Side-chain changes in a nanobody modelled against a DUF3227 domain-containing protein

The starting design was a nanobody (VHH) with no reliably modelled position on its target, a DUF3227 domain-containing protein from the TACK group. All structures and binding effects were computed rather than measured.

Target sequence, possibly one domain of the protein: MANWGARRGFVEVLRHVFRRFLCSSLGESAGEAVLFFLERDLGRDPFEVLWDDPGAFYSALERIFGAGAKVIMNILTAGVNGECGLNMSPERFIELMRSGSVKEIQSLLRKIAESYKSKEDGTK

Starting nanobody: QVQLQESGGGLVQPGGSLRLSCAASGDVSGLIALGWYRQSPGKQRELVATILLRGGGDHVYSVKGRFTISRENAKNAWYLQMNSLKPEDTGVYYCHALDHLLQSSWGQGTQVTVSS

Residues were numbered sequentially along each chain, without an antibody numbering scheme. Each round altered the nanobody and was compared with the running best, initially the starting design.

Round 1 combined L52T in CDR2 with L102R in CDR3. Neither leucine had assignable contacts. Introduced into this binder, the pair was a predicted setback for binding. The placement stayed uncertain, so contacts could not explain the loss of two hydrophobic side chains being unfavorable, and both changes were dropped.

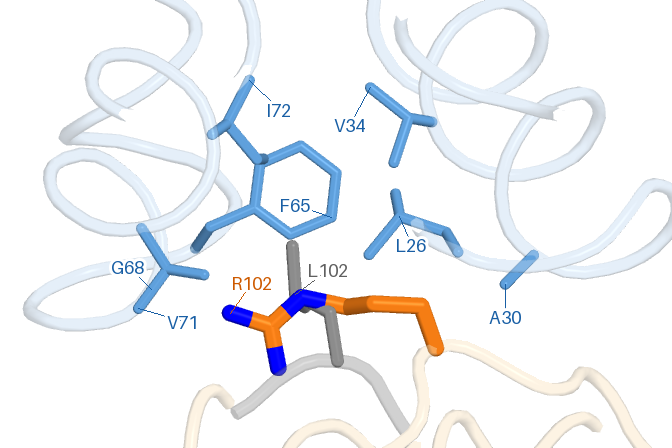
L102R with target L26, F65, V71 and I72, showing the old side chain in gray, the new one in orange and target residues in blue. Throughout, dashed lines are the polar contacts of just the one model drawn; a bond that most other predictions lack is treated as absent in the text.

Round 2 paired H100L and L102S, at CDR3 positions with no established target partners. The sequence containing them was predicted to bind more loosely. Again no dependable pose emerged, and the effects of adding one leucine and removing another could not be separated.

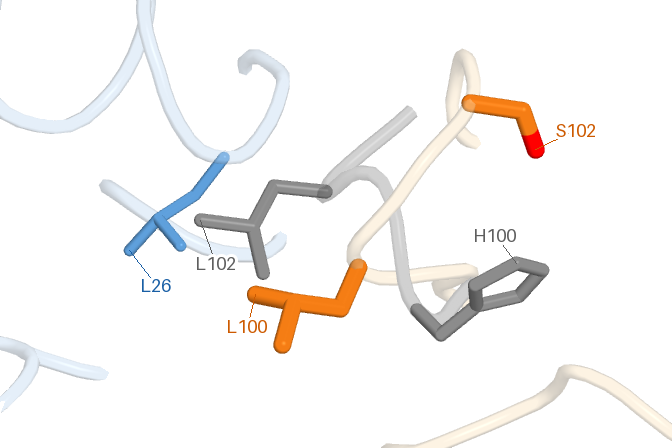
H100L and L102S with target L26, the old binder laid onto the new pose.

Round 3 tested L101R, at another CDR3 leucine whose contacts were unknown. The predicted outcome for engagement of the target was a loss. The added positive charge produced no settled interface, which left the cause unclear, and the starting design remained the running best.

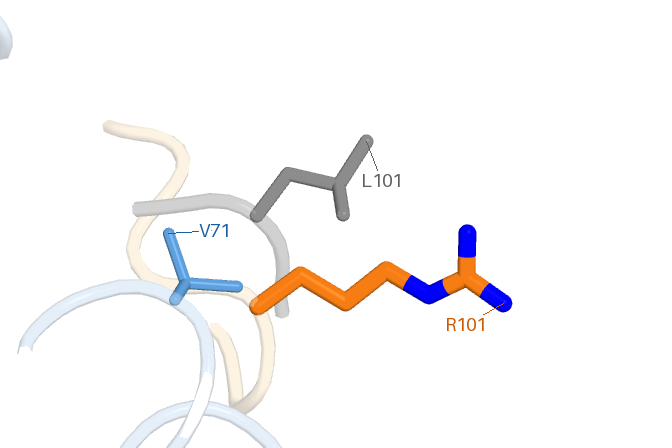
L101R with target V71.

Round 4 made L34I in CDR1, where the leucine likewise had no defined contacts. Relative to the running best, predicted binding improved, and the change was carried forward. The nanobody now took a definable position, although I34 itself made no consistent contact with the target. The effect was probably indirect, with the β-branched isoleucine perhaps adjusting the packing beneath the binding loops.

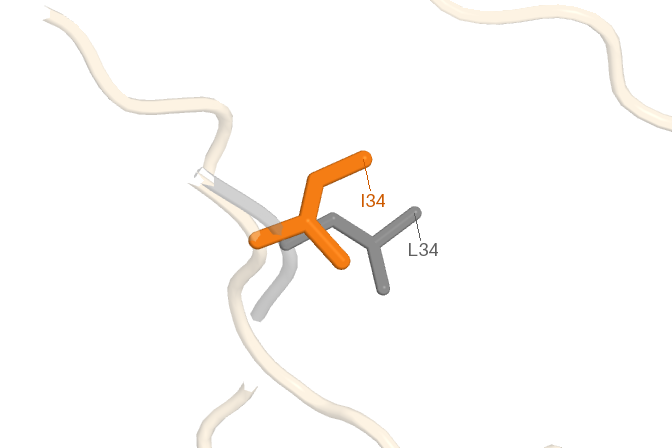
L34I, with no target residue close enough to be drawn.

Round 5 introduced R54A in CDR2, where the arginine lay against target I64. In this binder, the change was a large predicted setback. The modelled placement became unreliable. Alanine may have been too short to reproduce the packing, and it had no polar group to offer in exchange.

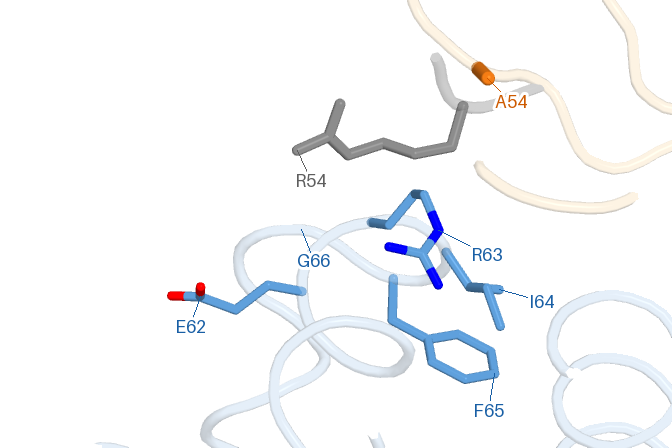
R54A with target residues E62 to G66, the variant laid onto the earlier design's pose.

Round 6 tried R54G at the same contact with target I64. The glycine-containing sequence was predicted to bind much more loosely and had no clear pose. Glycine offered no side-chain interaction and may also have made the loop more flexible.

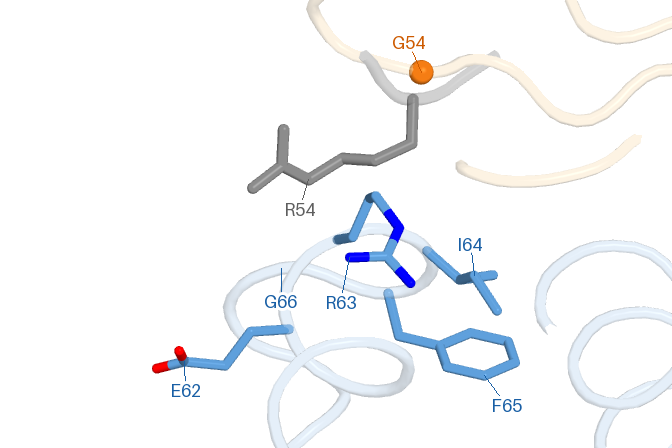
R54G with target residues E62 to G66, the variant laid onto the earlier design's pose.

Round 7 replaced that arginine, still resting on target I64, through R54W. The computed outcome for engagement was a large loss, with no trustworthy placement. Bulk was evidently no substitute for arginine, perhaps because a rigid, largely nonpolar ring suited this spot poorly. R54 stayed in the running best.

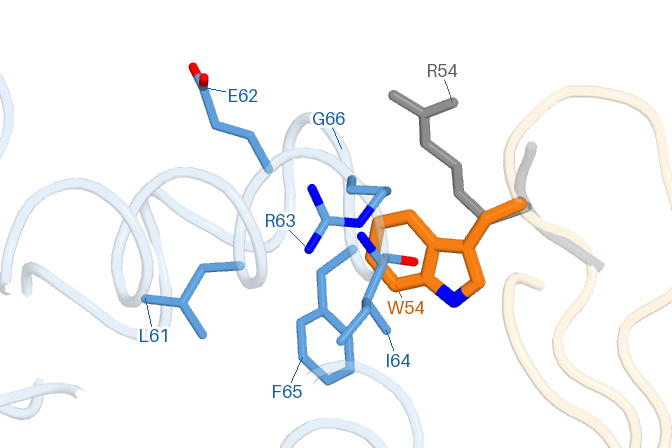
R54W with target residues L61 to G66, the variant laid onto the earlier design's pose.

Round 8 made L102G, at a CDR3 leucine that packed against target L26, F65, V71 and I72. Relative to the running best, predicted binding deteriorated sharply, and the pose was no longer defined. Those target residues formed a hydrophobic patch on helices, and glycine presumably left it uncovered. The leucine was retained.

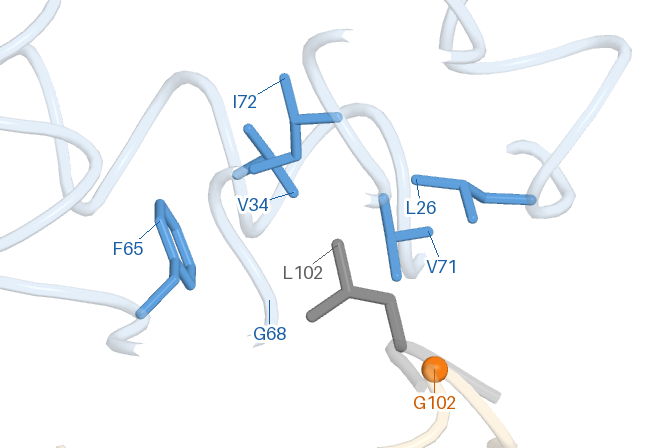
L102G with target L26, F65, V71 and I72, the variant laid onto the earlier design's pose.

Round 9 tested L98R in CDR3, where the leucine only grazed target A30. Introduced into this binder, it was a major setback for predicted binding. No firm placement remained. Although the original contact was light, a long charged side chain was probably hard to accommodate against a small nonpolar residue.

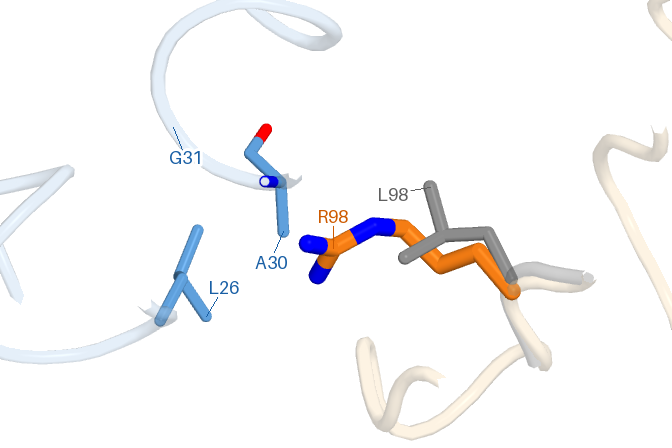
L98R with target L26, A30 and G31, the variant laid onto the earlier design's pose.

Round 10 combined R54K and L102V. The arginine had rested on target I64, and the leucine on target L26, F65, V71 and I72. The sequence containing both was predicted to bind much more tightly and became the running best. K54 only brushed target R63, while V102 packed against target L26, G68, V71 and I72. Elsewhere, binder T50 and V63 gained packing on target F36, and binder L98 settled onto target A30. The smaller hydrophobic valine may have let the nanobody sit closer, but neither change was tested alone, so the gain belonged to the pair.

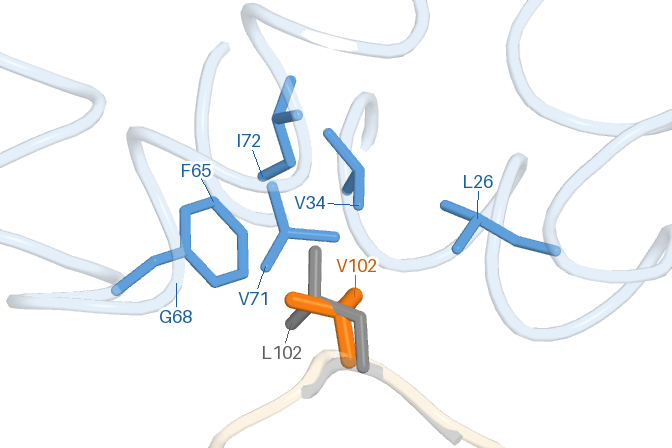
L102V with target L26, V34, F65, G68, V71 and I72.

Round 11 paired L52F with L98V. Binder L52 had packed against target F37 and I64, and binder L98 against target A30. The predicted outcome for engagement was a large loss, and the variant could not be placed with confidence. Both replacements were hydrophobic, which suggested that shape mattered at one or both sites. Neither was kept.

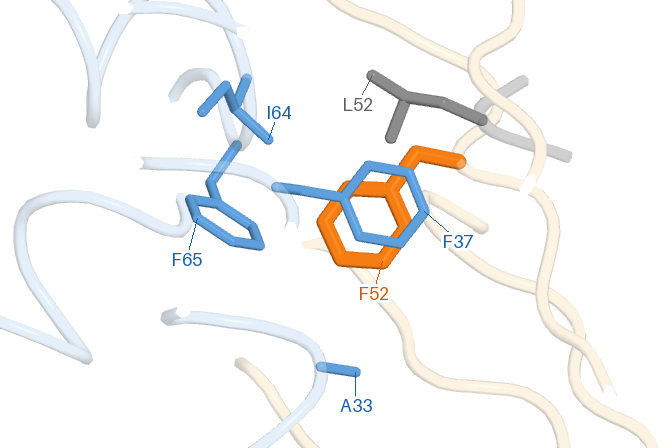
L52F with target A33, F37, I64 and F65.

Round 12 made L52I and L101D. The first leucine sat on target F37 and I64, and the second made marginal contact with target V71. Relative to the running best, predicted binding deteriorated greatly, leaving no settled pose. Altered branching at position 52 or a negative charge near the hydrophobic patch could have been responsible, and both leucines stayed.

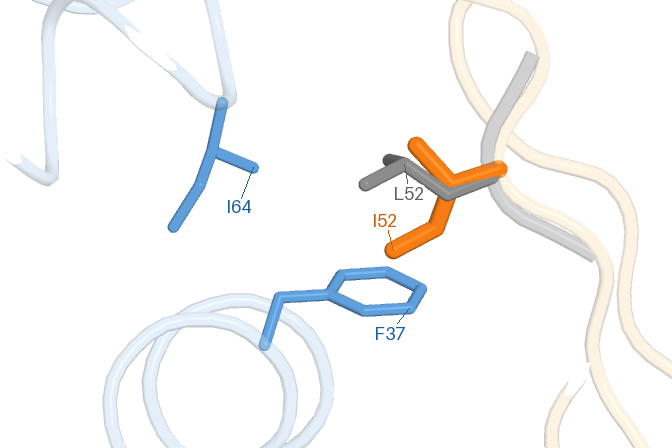
L52I with target F37 and I64, the variant laid onto the earlier design's pose.

Round 13 introduced K54S, where the lysine made only glancing contact with target R63. In this binder, the change was a predicted improvement, and it was carried forward. S54 formed a hydrogen bond to the backbone of target I64, while binder V102 lost its packing on target V71. Serine probably helped by supplying a short, directed polar interaction, and perhaps by removing a positive charge beside the target arginine. The earlier alanine and glycine, tested in a different background, had lacked its hydroxyl group.

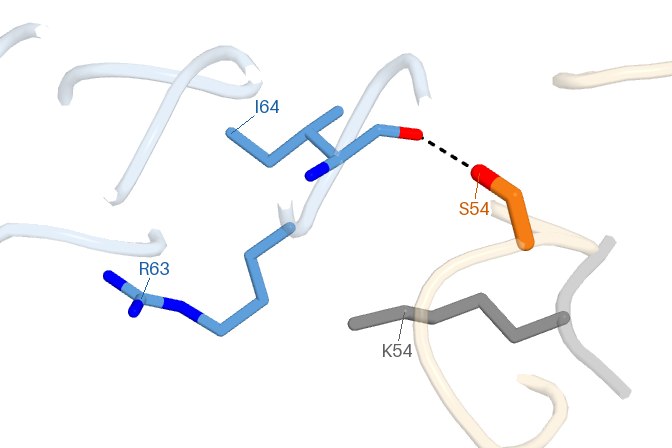
K54S with target R63 and I64.

Round 14 tested G55S, at the neighboring CDR2 glycine, which lightly touched target R63. The sequence containing it was predicted to bind far more loosely and lacked a reliable pose. So slight a contact did not explain the result. The loop may have needed backbone angles or close clearance that glycine allowed, and G55 was retained.

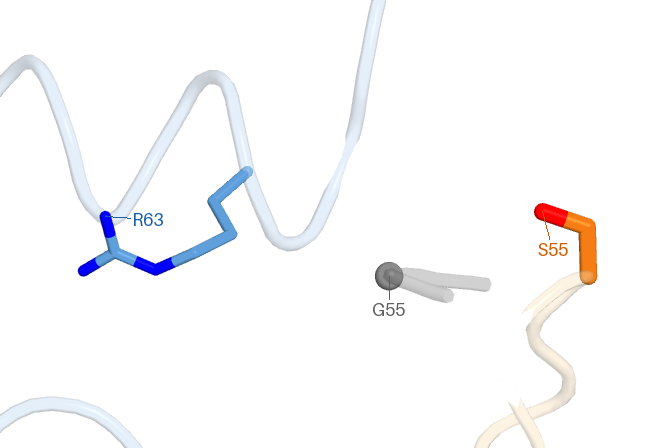
G55S with target R63, the variant laid onto the earlier design's pose.

Round 15 combined L98I and L101M in CDR3. Binder L98 lay against target A30, and binder L101 skimmed target V71. The computed outcome for engagement was a large loss, with the placement unresolved. Both changes preserved hydrophobicity and approximate size, again pointing to shape, although the responsible position could not be identified. Both were discarded.

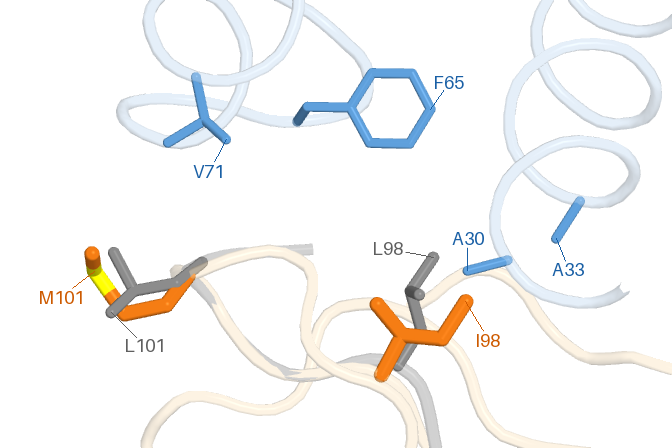
L98I and L101M with target A30, A33, F65 and V71, the variant laid onto the earlier design's pose.

Round 16 paired S54N with S104L. Binder S54 had hydrogen-bonded to the target I64 backbone, and binder S104 in CDR3 had grazed target L26 and A30. Relative to the running best, predicted binding deteriorated steeply, and no dependable pose was found. Asparagine may have had the wrong reach for the hydrogen bond, or leucine may have crowded the target helix. Both serines stayed.

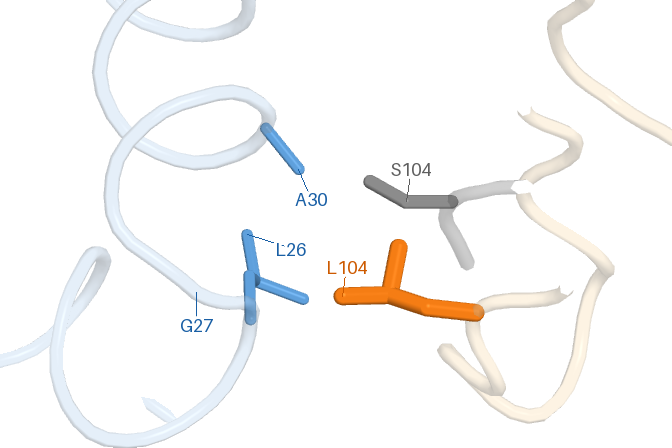
S104L with target L26, G27 and A30.

Round 17 made V102G, where the valine packed against target L26, G68 and I72. Introduced into this binder, it was a large predicted setback, and the placement became uncertain. The result echoed L102G and supported the inference that this patch needed a hydrophobic side chain. Valine was kept.

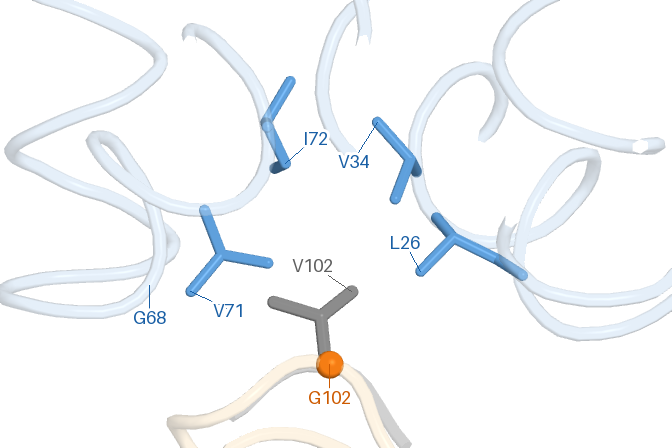
V102G with target L26, V34, G68, V71 and I72, the variant laid onto the earlier design's pose.

Round 18 combined L52E and S54G in CDR2. The leucine had covered target F37 and I64, and the serine had bonded to the I64 backbone. The sequence containing both was predicted to bind much more loosely, with no clear pose, and was set aside. It put a charge at a nonpolar contact and removed a hydroxyl group, either of which could have accounted for the loss.

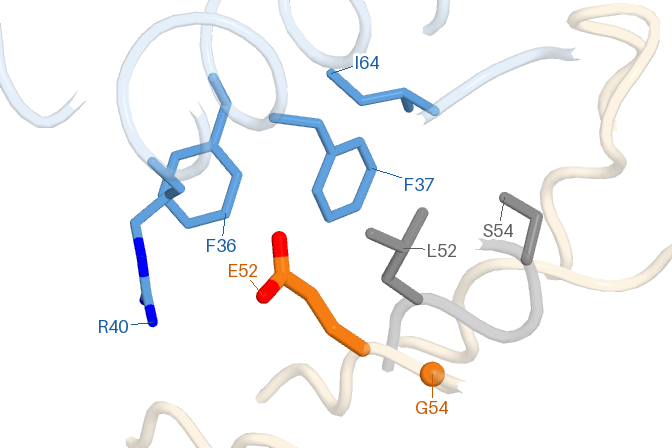
L52E and S54G with target F36, F37, R40 and I64.

The best design overall came from round 13 and differed from the start by L34I, R54S and L102V. It was predicted to bind far better than the starting design, and its interface was modelled with confidence.

Final nanobody: QVQLQESGGGLVQPGGSLRLSCAASGDVSGLIAIGWYRQSPGKQRELVATILLSGGGDHVYSVKGRFTISRENAKNAWYLQMNSLKPEDTGVYYCHALDHLVQSSWGQGTQVTVSS

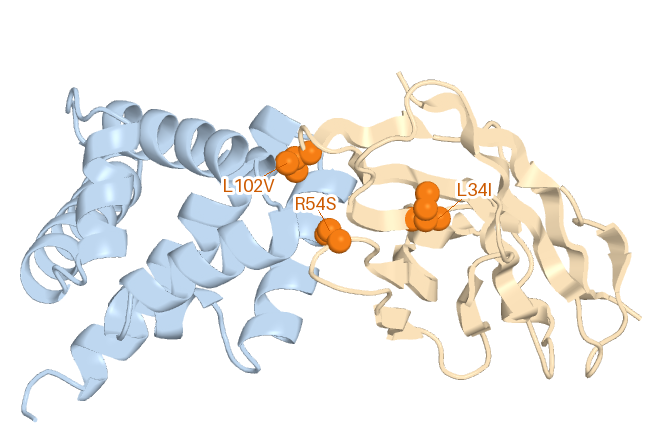
The whole final complex, with the target in pale blue, the binder in pale orange and side chains that differ from the start as orange spheres.

The predictions favored a binder that covered a largely hydrophobic, helical surface using both loops and framework. Target F36 and F37 were central. Binder L47, T50, Y61 and V63 packed on F36, and binder A33, T50, L52 and Y61 on F37, with Y61 also reaching target R40. Binder Y37 and W106 lay against target S29, and binder I32 against target F65. Most of these binder positions were never varied, so their importance rested on the modelled contacts alone.

Among the positions tested, the predictions favored a compact hydrophobic residue at 102, with valine facing target L26, G68 and I72, and serine at 54 for a hydrogen bond to the target I64 backbone. They also favored isoleucine at 34, away from direct contact, and glycine at 55. Leucine remained the preferred residue at 52, against target F37 and I64, at 98, against target A30, and at 101, although most alternatives there were tested only in pairs. The changes to avoid were glycine at 102, alanine, glycine or tryptophan at 54, serine at 55, and arginine at 98 or 101. Even swaps between similar hydrophobic residues warranted caution, since the modelled interface appeared to depend on shape as well as chemistry.